# Successive substitutions in a three-helix minibinder against the flagellar protein FlgN

The target is the flagellar protein FlgN from Eubacteriales.

Target sequence: MRAPESLIPVLEQLCTVLEQLCQVEADKLTVISADHPDQLESLLNDENMLLLQLRGLDKKRSDLLRKSGLEGLTFRQILMQEDSEEAVALLSPILERLSSQAEKLKKIKGGTDRLIRIRMKQLEQRLSGAKQSDPHVYDKYV

Starting binder sequence: METPEERREADRELYRLLRVQREASRPDPRRPGGWSAFEEADDLDEAIRALAARHDRLERARARARRE

In silico complex, binder last:
């Protein structure tokens, strides 16, 4: 295998972080729909920690490739540099999993973006209507 | 359960958090990368770098919000 063997656990950890990012993003849909700002803030903290892990893992990947003379190669190019069927069989499923999780995250994020826009409009209307109401009286619609 | 004042405060806090997320996701020609670059990425390397760039922007915004 031309890629360093220590690359394998880094790629697997990247998969795990992407899976966790997918779960956090999906959880945002529930929390935003339920109007739980404290839970949303907790999810944003989780997201930040996972993105920091992602950056660290990507830096580890880059450092390993540089030490192996493979600096600047993409994931696809690394796979194309492998001469043995055994190396391809080992790397290919991990890269497919990474790609699948990245595509999944893109789709979930599209849903959360839409929900955020809709919910912000609803909150703007609710906060504007509350401003028009007497603040000492519980919502006139009650 | 909650009072009208508590509801309004929760609504304001939710709105602020949603606004931070929306702004972190918007394309910014002055700062390439981030969520829009992730969505448009054609390969996995580009996607990973775009997500890493989102961390820098989001972490700074989160840190400022915590400091008062």
């Amino acid at each position: 295998m031309r890629a360093p063997e220590s690359l394998i656990p880094v790629l697997e950890q990247l998969c795990t972080v992407l899976e966790q990012l997918c779960q956090v993003e999906a959880d945002k849909l529930t929390v935003i729909s339920a109007d739980h700002p404290d839970q949303l803030e907790s999810l944003l903290n989780d997201e930040n920690m996972l993105l920091l892990q992602l950056r660290g893992l990507d830096k580890k990947r880059s450092d390993l490739l540089r030490k192996s003379g493979l600096e600047g190669l993409t994931f696809r190019q690394i796979l194309m540099q492998e001469d043995s069927e055994e190396a391809v069989a080992l790397l290919s499923p991990i890269l497919e999993r990474l790609s699948s999780q990245a595509e999944k995250l893109k789709k979930i994020k599209g849903g959360t973006d839409r929900l955020i826009r809709i919910r912000m409009k609803q909150l703007e209307q609710r906060l504007s209507g509350a401003k028009q109401s007497d603040p000492h009286v519980y919502d006139k619609y009650v | 359960m909650e009072t009208p004042e508590e509801r309004r405060e929760a609504d304001r806090e939710l709105y602020r958090l949603l606004r931070v997320q929306r702004e972190a996701s918007r394309p910014d020609p002055r700062r390439p990368g981030g969520w829009s670059a992730f969505e448009e990425a054609d390969d996995l390397d580009e996607a990973i770098r775009a997500l890493a760039a989102r961390h820098d922007r989001l972490e700074r915004a989160r840190a400022r919000a915590r400091r008062e």

Every structure and effect described here is computed by a predictive model, and none has been tested by experiment.

**Trial 1.** The substitutions L51->K and R66->L are made together on the starting design, the first parent. The pair is predicted to weaken binding severely, so the parent stays. Binder L51, in helix 3, sits against target L51, L54 and L105. In the new model the binder shifts, and K51 lies against target L79 and M80 and hydrogen-bonds to the backbone of E82. The salt bridge from binder D45 to target R61 is lost. Position 66 has no steady contact before or after. A charged lysine probably suits the leucine-lined site poorly.

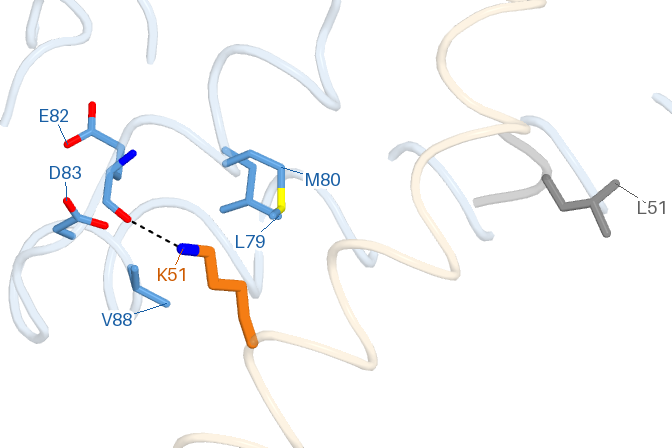
Binder L51->K, with the old side chain gray, the new one orange and target residues including L79, M80 and E82 blue. Each close-up shows one of several predicted models, with close polar atoms joined by dashes; some don't hold up in repeat predictions, and the text doesn't count them.

**Trial 2.** L18->R in helix 1 is paired with R62->K in helix 3. Together they are predicted to weaken binding, and neither is kept. Binder L18 packs against target I32, I116, R119 and M120; R18 keeps only M120 and adds a salt bridge to E124. At position 62, the salt bridge to target E41 and the hydrogen bond to N45 both vanish. The binder also shifts. The arginine probably gives up nonpolar packing that one new salt bridge does not repay, though the loss at position 62 may matter as well.

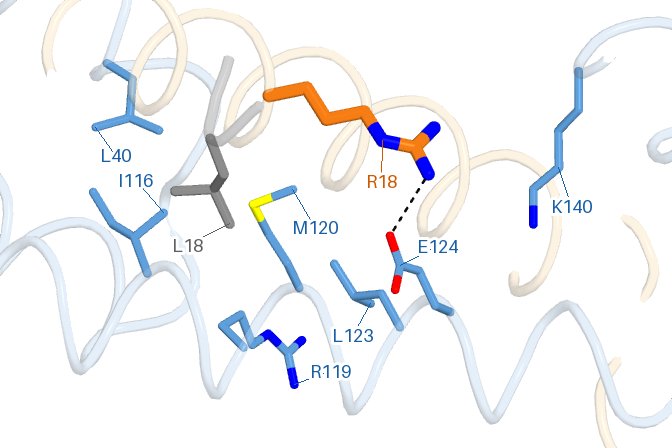
Binder L18->R, shown with target residues including I116, R119, M120 and E124.

**Trial 3.** Position 18 changes again, this time L18->W, alongside D56->Q in helix 3. The pair is predicted to be harmless but no improvement, and the parent is unchanged. W18 still packs against target I32, I116 and M120, exchanging R119 for L40. Q56 loses the salt bridge that D56 makes with target R55. A large aromatic side chain is still mostly nonpolar, which may be why this site accepts it.

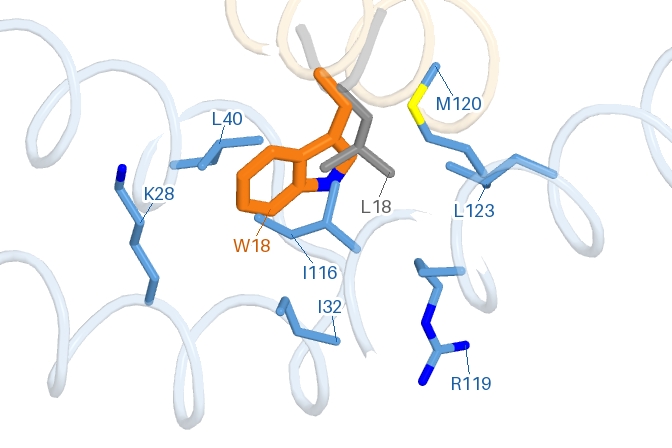
Binder L18->W, shown with target residues including I32, L40, I116 and M120.

**Trial 4.** L17->K in helix 1 is combined with H55->L in helix 3. This pair is predicted to strengthen binding, and both substitutions enter the parent. K17 gives up target P37 but keeps L40 and E41, reaches L44 and forms a salt bridge with E41. L55 keeps the contacts of H55 with target L51 and L52 and adds N48. Elsewhere, binder E39 gains a salt bridge to target K109. Leucine is probably a better match than histidine for the neighboring leucines, but the trial does not separate the two changes.

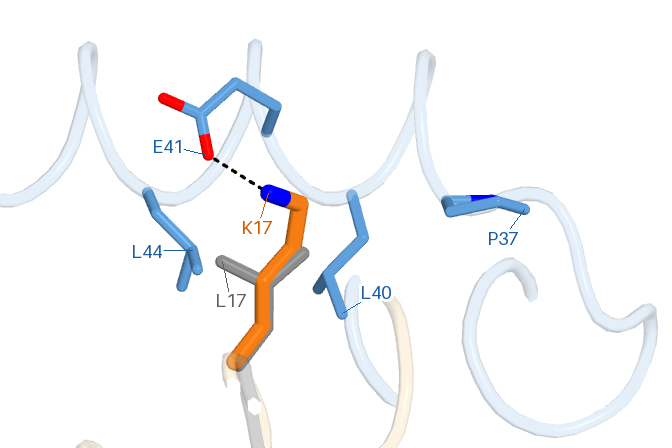
Binder L17->K, shown with target residues P37, L40, E41 and L44.

**Trial 5.** Three substitutions fall in helix 1, A10->V, K17->Y and R22->S, and one in helix 3, L58->I. As a set they are predicted to be harmless, with no gain to carry forward. Y17 replaces the lysine's salt bridge to target E41 with a hydrogen bond, keeps L40 and L44, and regains P37. V10 packs more firmly on P37, S22 stays against M120, and I58 keeps the same marginal contacts as L58. Tyrosine can offer both nonpolar surface and a polar group, which may explain why position 17 tolerates it.

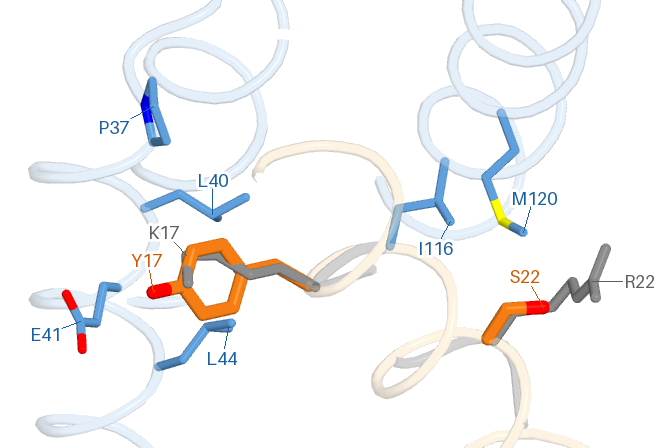
Binder K17->Y and R22->S, shown with target residues including P37, L40, E41 and M120.

**Trial 6.** Y15->L, Q21->L and R22->A in helix 1 are tested with L55->Q in helix 3. The combination is predicted to be harmful, and the parent stands. L15 keeps target M120, L123 and E124 but loses the hydrogen bond to E124. L21 gives up a hydrogen bond to K28 and gains packing on L40 and I116, while A22 still touches M120. Q55 bonds to target N48 and R55 and remains against L51 and L52. One possible cause is the polar glutamine beside those leucines, although binder E39 also loses its salt bridge to target K109.

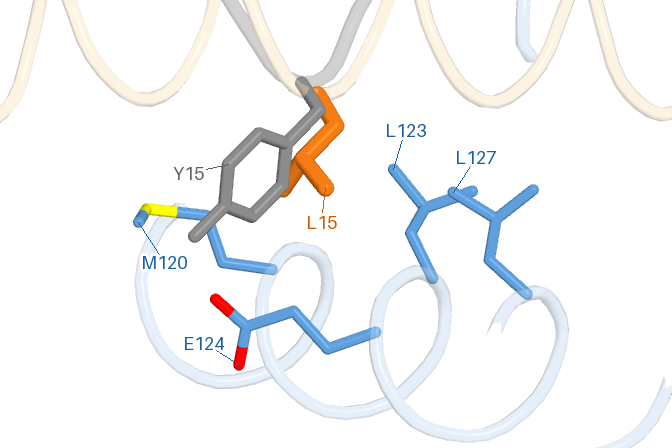
Binder Y15->L, shown with target residues M120, L123, E124 and L127.

**Trial 7.** Both substitutions lie in helix 1: R7->K and S25->L. They are predicted to destabilize the complex greatly, and the parent is retained. K7 remains close to target R126, a pairing of like charges that R7 already has. L25 packs on target D113, which S25 only grazes. In helix 3, binder I48 loses target L54, and binder L51 loses target L51. These modest differences do not account for so large a predicted loss.

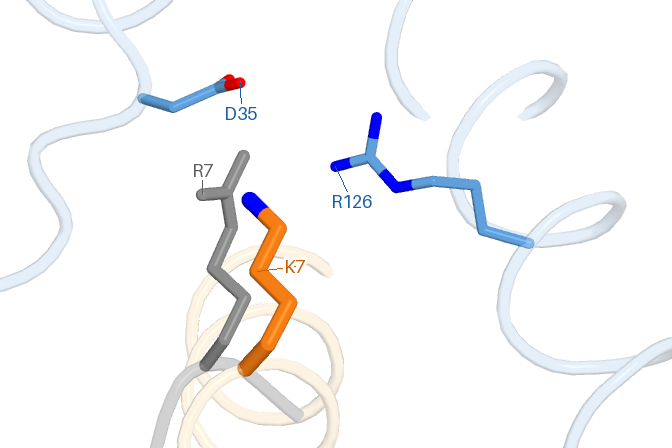
Binder R7->K, shown with target residues D35 and R126.

**Trial 8.** Helix 1 receives E13->R, K17->L and Q21->L, and helix 3 receives R54->Y. The four together are predicted to boost binding, and all join the parent, returning position 17 to its original leucine. E13 sits near target D38, a like charge; R13 instead forms salt bridges with D38 and E41 while staying on P37. L17 loses the lysine's salt bridge to E41 but recovers P37. L21 packs on K28, L44 and I116, and Y54 keeps target L51 without the arginine's salt bridge to E47. Removing a negative charge from an acidic patch probably helps, though the gain cannot be assigned to one substitution.

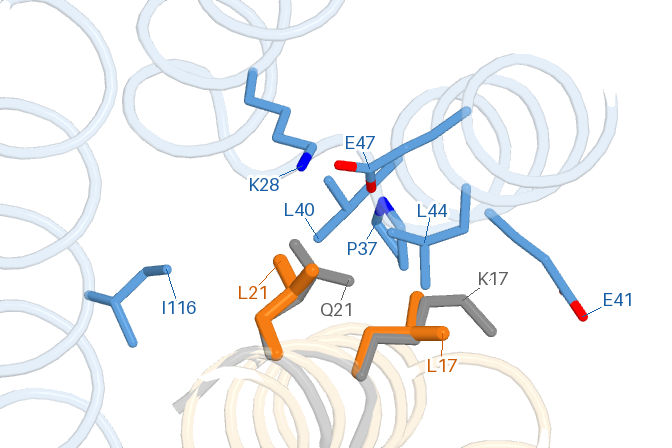
Binder K17->L and Q21->L, shown with target residues including K28, P37, L40, E41, L44 and I116.

**Trial 9.** F38->M in helix 2 accompanies I48->E in helix 3. The pair is predicted to diminish binding, so neither is adopted. M38 keeps target A102 and K106, including its backbone hydrogen bond to K106, but loses L105. E48 no longer packs on target L54; it stays beside D58, now as a like charge, and forms a salt bridge with R61. Trading nonpolar contact for a charge near another of the same sign is a plausible cost, with the smaller loss at position 38 perhaps adding to it.

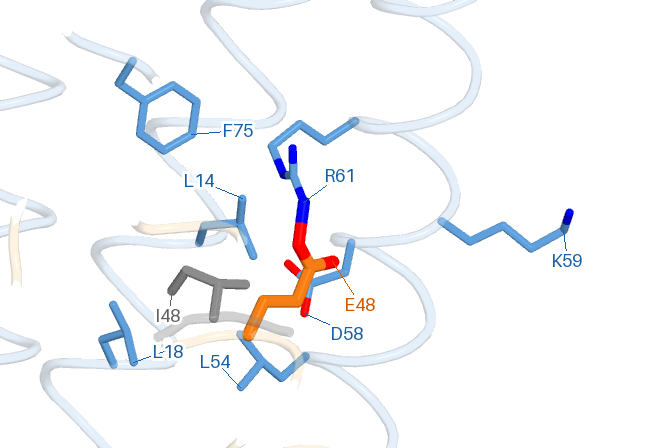
Binder I48->E, shown with target residues including L54, D58 and R61.

**Trial 10.** D11->L and Y15->L place two leucines in helix 1. The change is predicted to be harmless, and the parent remains as it was. L11 loses the salt bridge that D11 makes with target R126, yet it packs on D35, L123 and R126. L15 keeps all three packing contacts of Y15 but not its hydrogen bond to E124. Binder R19 now forms a salt bridge with that glutamate. Retained packing may offset the lost polar contacts.

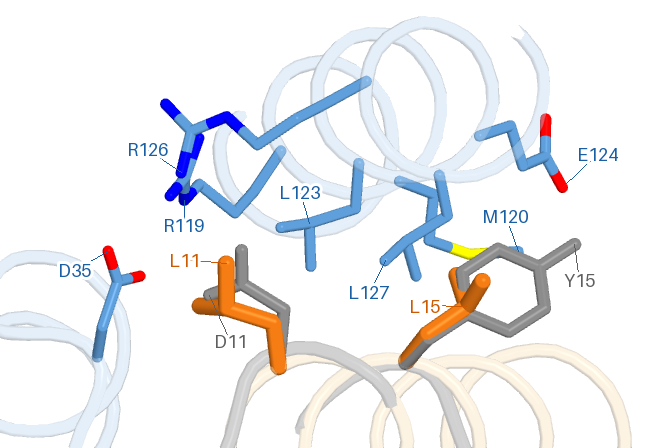
Binder D11->L and Y15->L, shown with target residues including D35, L123, E124 and R126.

**Trial 11.** D11->E and R22->L in helix 1 are joined by L44->P and L55->P in helix 3. Together they are predicted to weaken binding, and none is kept. E11 preserves the salt bridge to target R126, and L22 adds contacts with I116 and R117. P44 still touches F75 and L98, but P55 loses N48 and R55. Binder D45 also loses its salt bridge to target R61. Proline generally disrupts helices, a likely reason for the loss with two of them in helix 3.

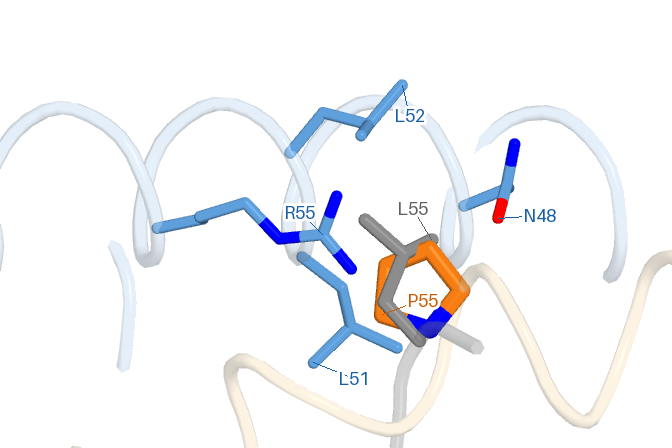
Binder L55->P, shown with target residues N48, L51, L52 and R55.

**Trial 12.** A10->S in helix 1 is paired with E39->L in helix 2. Binding is predicted to be essentially unchanged, and the parent is not replaced. S10 makes only marginal contact with target D35 and P37. E39 lies near target D113, a like charge, whereas L39 packs on K106 and K109. The backbone hydrogen bond to K106 passes from binder F38 to A41. Relief from the like charge brings no visible benefit here.

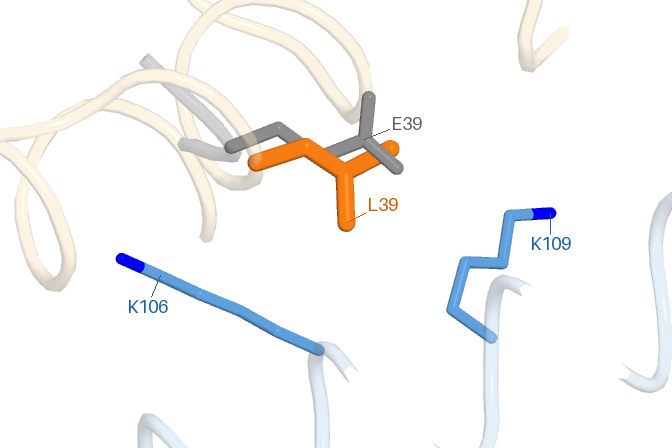
Binder E39->L, shown with target residues K106 and K109.

**Trial 13.** The set is Y15->W and L21->V in helix 1, D43->A in a loop, and L51->E in helix 3. It is predicted to be harmful, leaving the parent in place. W15 reproduces every contact of Y15, V21 loses target K28, and A43 gains E103. E51 stays against target L51, L54 and L105 and forms a salt bridge with K109, but it also comes close to E47, a like charge. A charged group among leucines is a reasonable suspect, despite the new salt bridge.

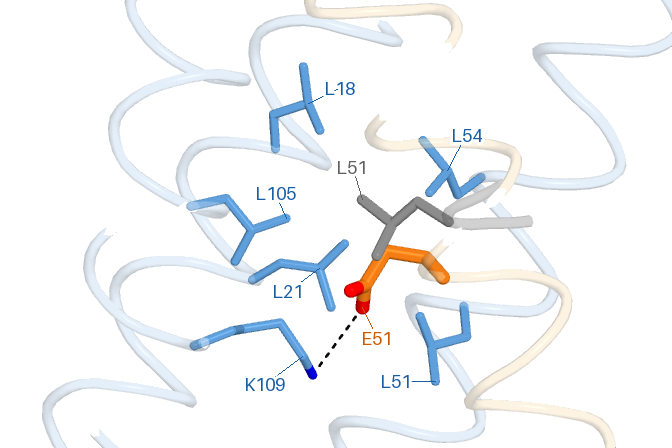
Binder L51->E, shown with target residues including L51, L54, L105 and K109.

**Trial 14.** A10->M in helix 1 is combined with L44->R, Y54->R and E59->H in helix 3. The set is predicted to weaken binding severely, and the parent holds. R44 loses target L98 but gains L95, a salt bridge to E96, and hydrogen bonds to S99 and the backbone of L95. R54 recovers the salt bridge to E47 but again sits near K28, a like charge. M10 packs on P37, and H59 keeps the hydrogen bond to N48. Charge in the nonpolar surroundings of position 44 may be costly, but the contacts alone do not explain the size of the effect.

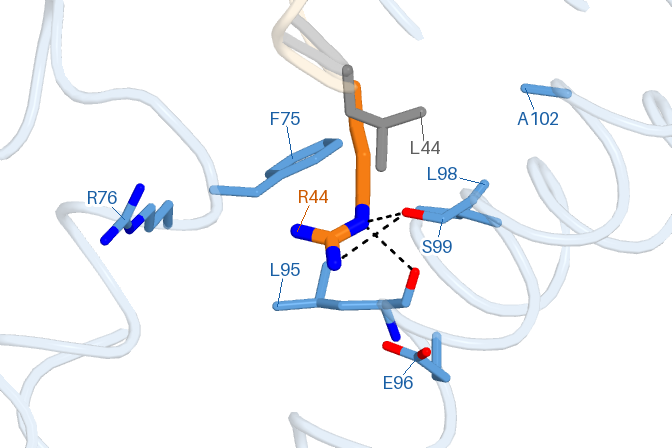
Binder L44->R, shown with target residues including F75, L95, E96, L98 and S99.

**Trial 15.** A10->S and Y15->L, both in helix 1, are tried as a pair. They are predicted to be harmless, without a gain that would change the parent. S10 grazes target P37 just as A10 does. L15 again holds M120, L123 and E124 without the tyrosine's hydrogen bond, and binder R19 again forms a salt bridge with E124. Nonpolar packing seems to be enough at position 15.

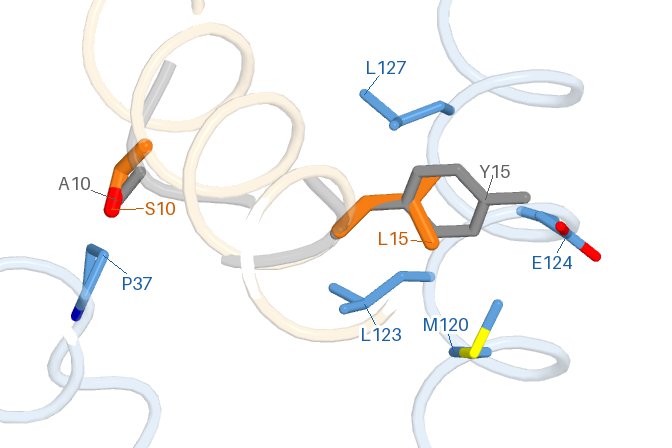
Binder A10->S and Y15->L, shown with target residues including P37, M120, L123 and E124.

**Trial 16.** R8->N in helix 1 is tested with R49->K, L51->A and Y54->F in helix 3. The combination is predicted to diminish binding, and the parent is kept. A51 only grazes target L51 and L54 and no longer reaches L105. F54 still packs on target L51, K49 still grazes D58, and N8 loses its slight contact with A130. Alanine is probably too small to fill the space that leucine occupies.

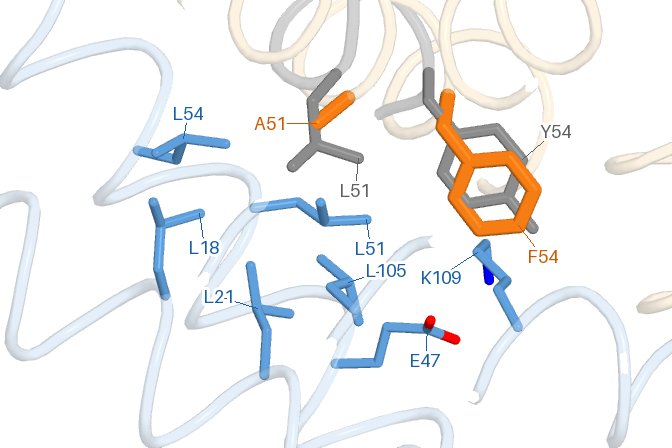
Binder L51->A and Y54->F, shown with target residues including L51, L54 and L105.

**Trial 17.** R12->I and R13->Q are neighboring substitutions in helix 1. Binding is predicted to hold steady, so the parent is unchanged. I12 packs on target L127 as R12 does. Q13 stays on P37 and replaces the arginine's salt bridges to D38 and E41 with hydrogen bonds to both. A neutral polar side chain also avoids placing like charge beside these acids, which may be why it is tolerated.

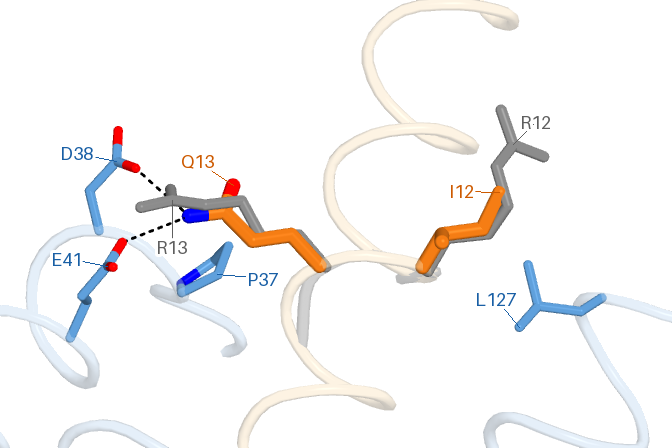
Binder R12->I and R13->Q, shown with target residues P37, D38, E41 and L127.

**Trial 18.** Y15->K and R22->K in helix 1 accompany F38->L in helix 2 and L44->K in helix 3. Together they are predicted to destabilize the complex, and none is adopted. K15 forms a salt bridge with target E124 but loses M120 and L123. L38 keeps K106 but loses A102 and L105. K44 touches F75, L95, L98 and S99, more residues than L44 does, and K22 stays on M120. Lost nonpolar packing at positions 15 and 38 is a likely contributor.

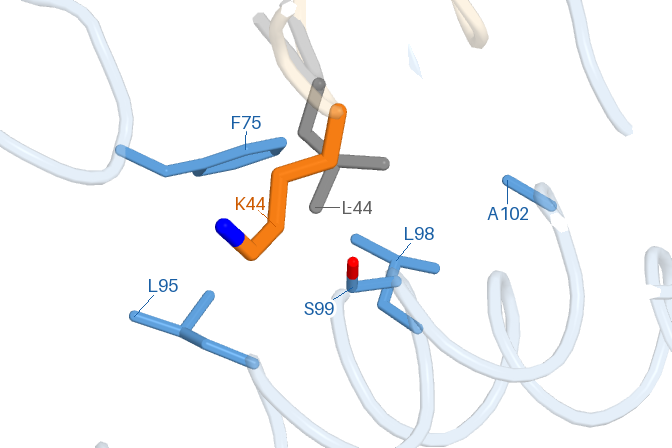
Binder L44->K, shown with target residues including F75, L95, L98 and S99.

**Trial 19.** R8->K and S25->N in helix 1 are made with L55->Y and R62->A in helix 3. The set is predicted to weaken binding, so the parent stands. Y55 keeps all four contacts of L55, with target N48, L51, L52 and R55. N25 hydrogen-bonds to D113 instead of K109. A62 loses both the packing on target L44 and the hydrogen bond to N45. The shorter, nonpolar alanine cannot replace those contacts, which may account for part of the loss.

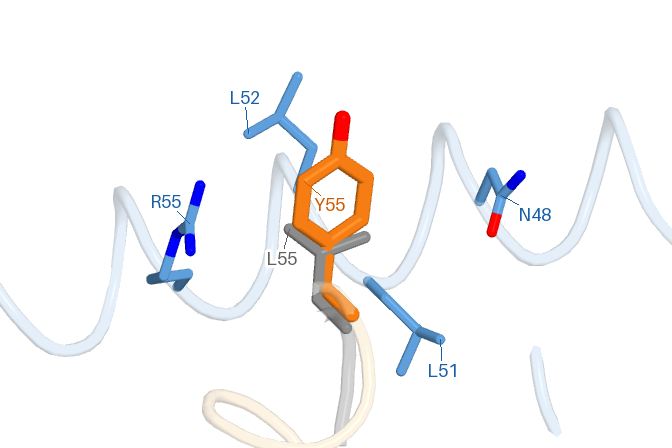
Binder L55->Y, shown with target residues N48, L51, L52 and R55.

The best design overall is the parent established in trial 8. It differs from the starting design by E13->R, Q21->L, R54->Y and H55->L, and is predicted to bind far more strongly.

Final binder sequence: METPEERREADRRLYRLLRVLREASRPDPRRPGGWSAFEEADDLDEAIRALAAYLDRLERARARARRE

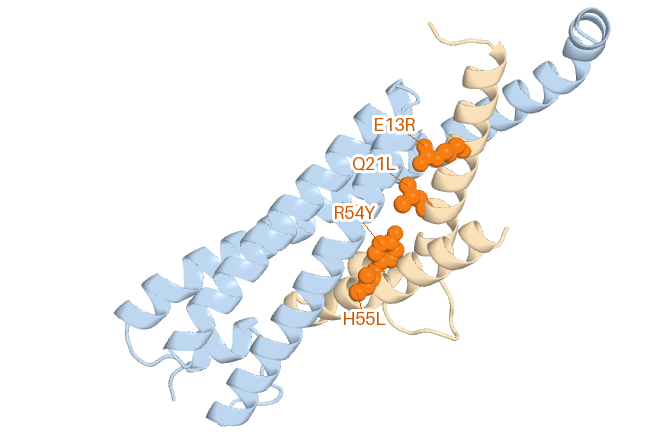
The whole final complex, with the target pale blue, the binder pale orange and the side chains that differ from the start as orange spheres.

## What this target wants from a binder

The predictions favor a nonpolar core in helix 3. Leucine at binder position 51 faces target L51, L54 and L105, and lysine, glutamate and alanine there all appear in losing sets. Leucine at 44, against F75 and L98, has a similar record with proline, arginine and lysine. Leucine at 55 arrives in a gain, while glutamine, proline and tyrosine accompany losses. Isoleucine at 48 and phenylalanine at 38 in helix 2 also look worth keeping. Because other substitutions accompany each of these changes, the evidence is suggestive rather than isolated.

In helix 1, position 18 favors a large nonpolar side chain: tryptophan is tolerated, whereas arginine appears in a loss. Near target D38 and E41, position 13 favors arginine or glutamine over glutamate. Position 17 is more permissive, with leucine, lysine and tyrosine all appearing in sets that hold or gain. Position 15 accepts leucine in place of tyrosine, but lysine there accompanies a loss.

The main things to avoid are charges or prolines in the leucine-facing part of helix 3, side chains too small to fill it, and acidic groups beside the target's own acids. A new salt bridge does not reliably repay lost nonpolar packing. Positions 25 and 62 deserve caution, since every set that changes them is predicted to lose, though never in isolation.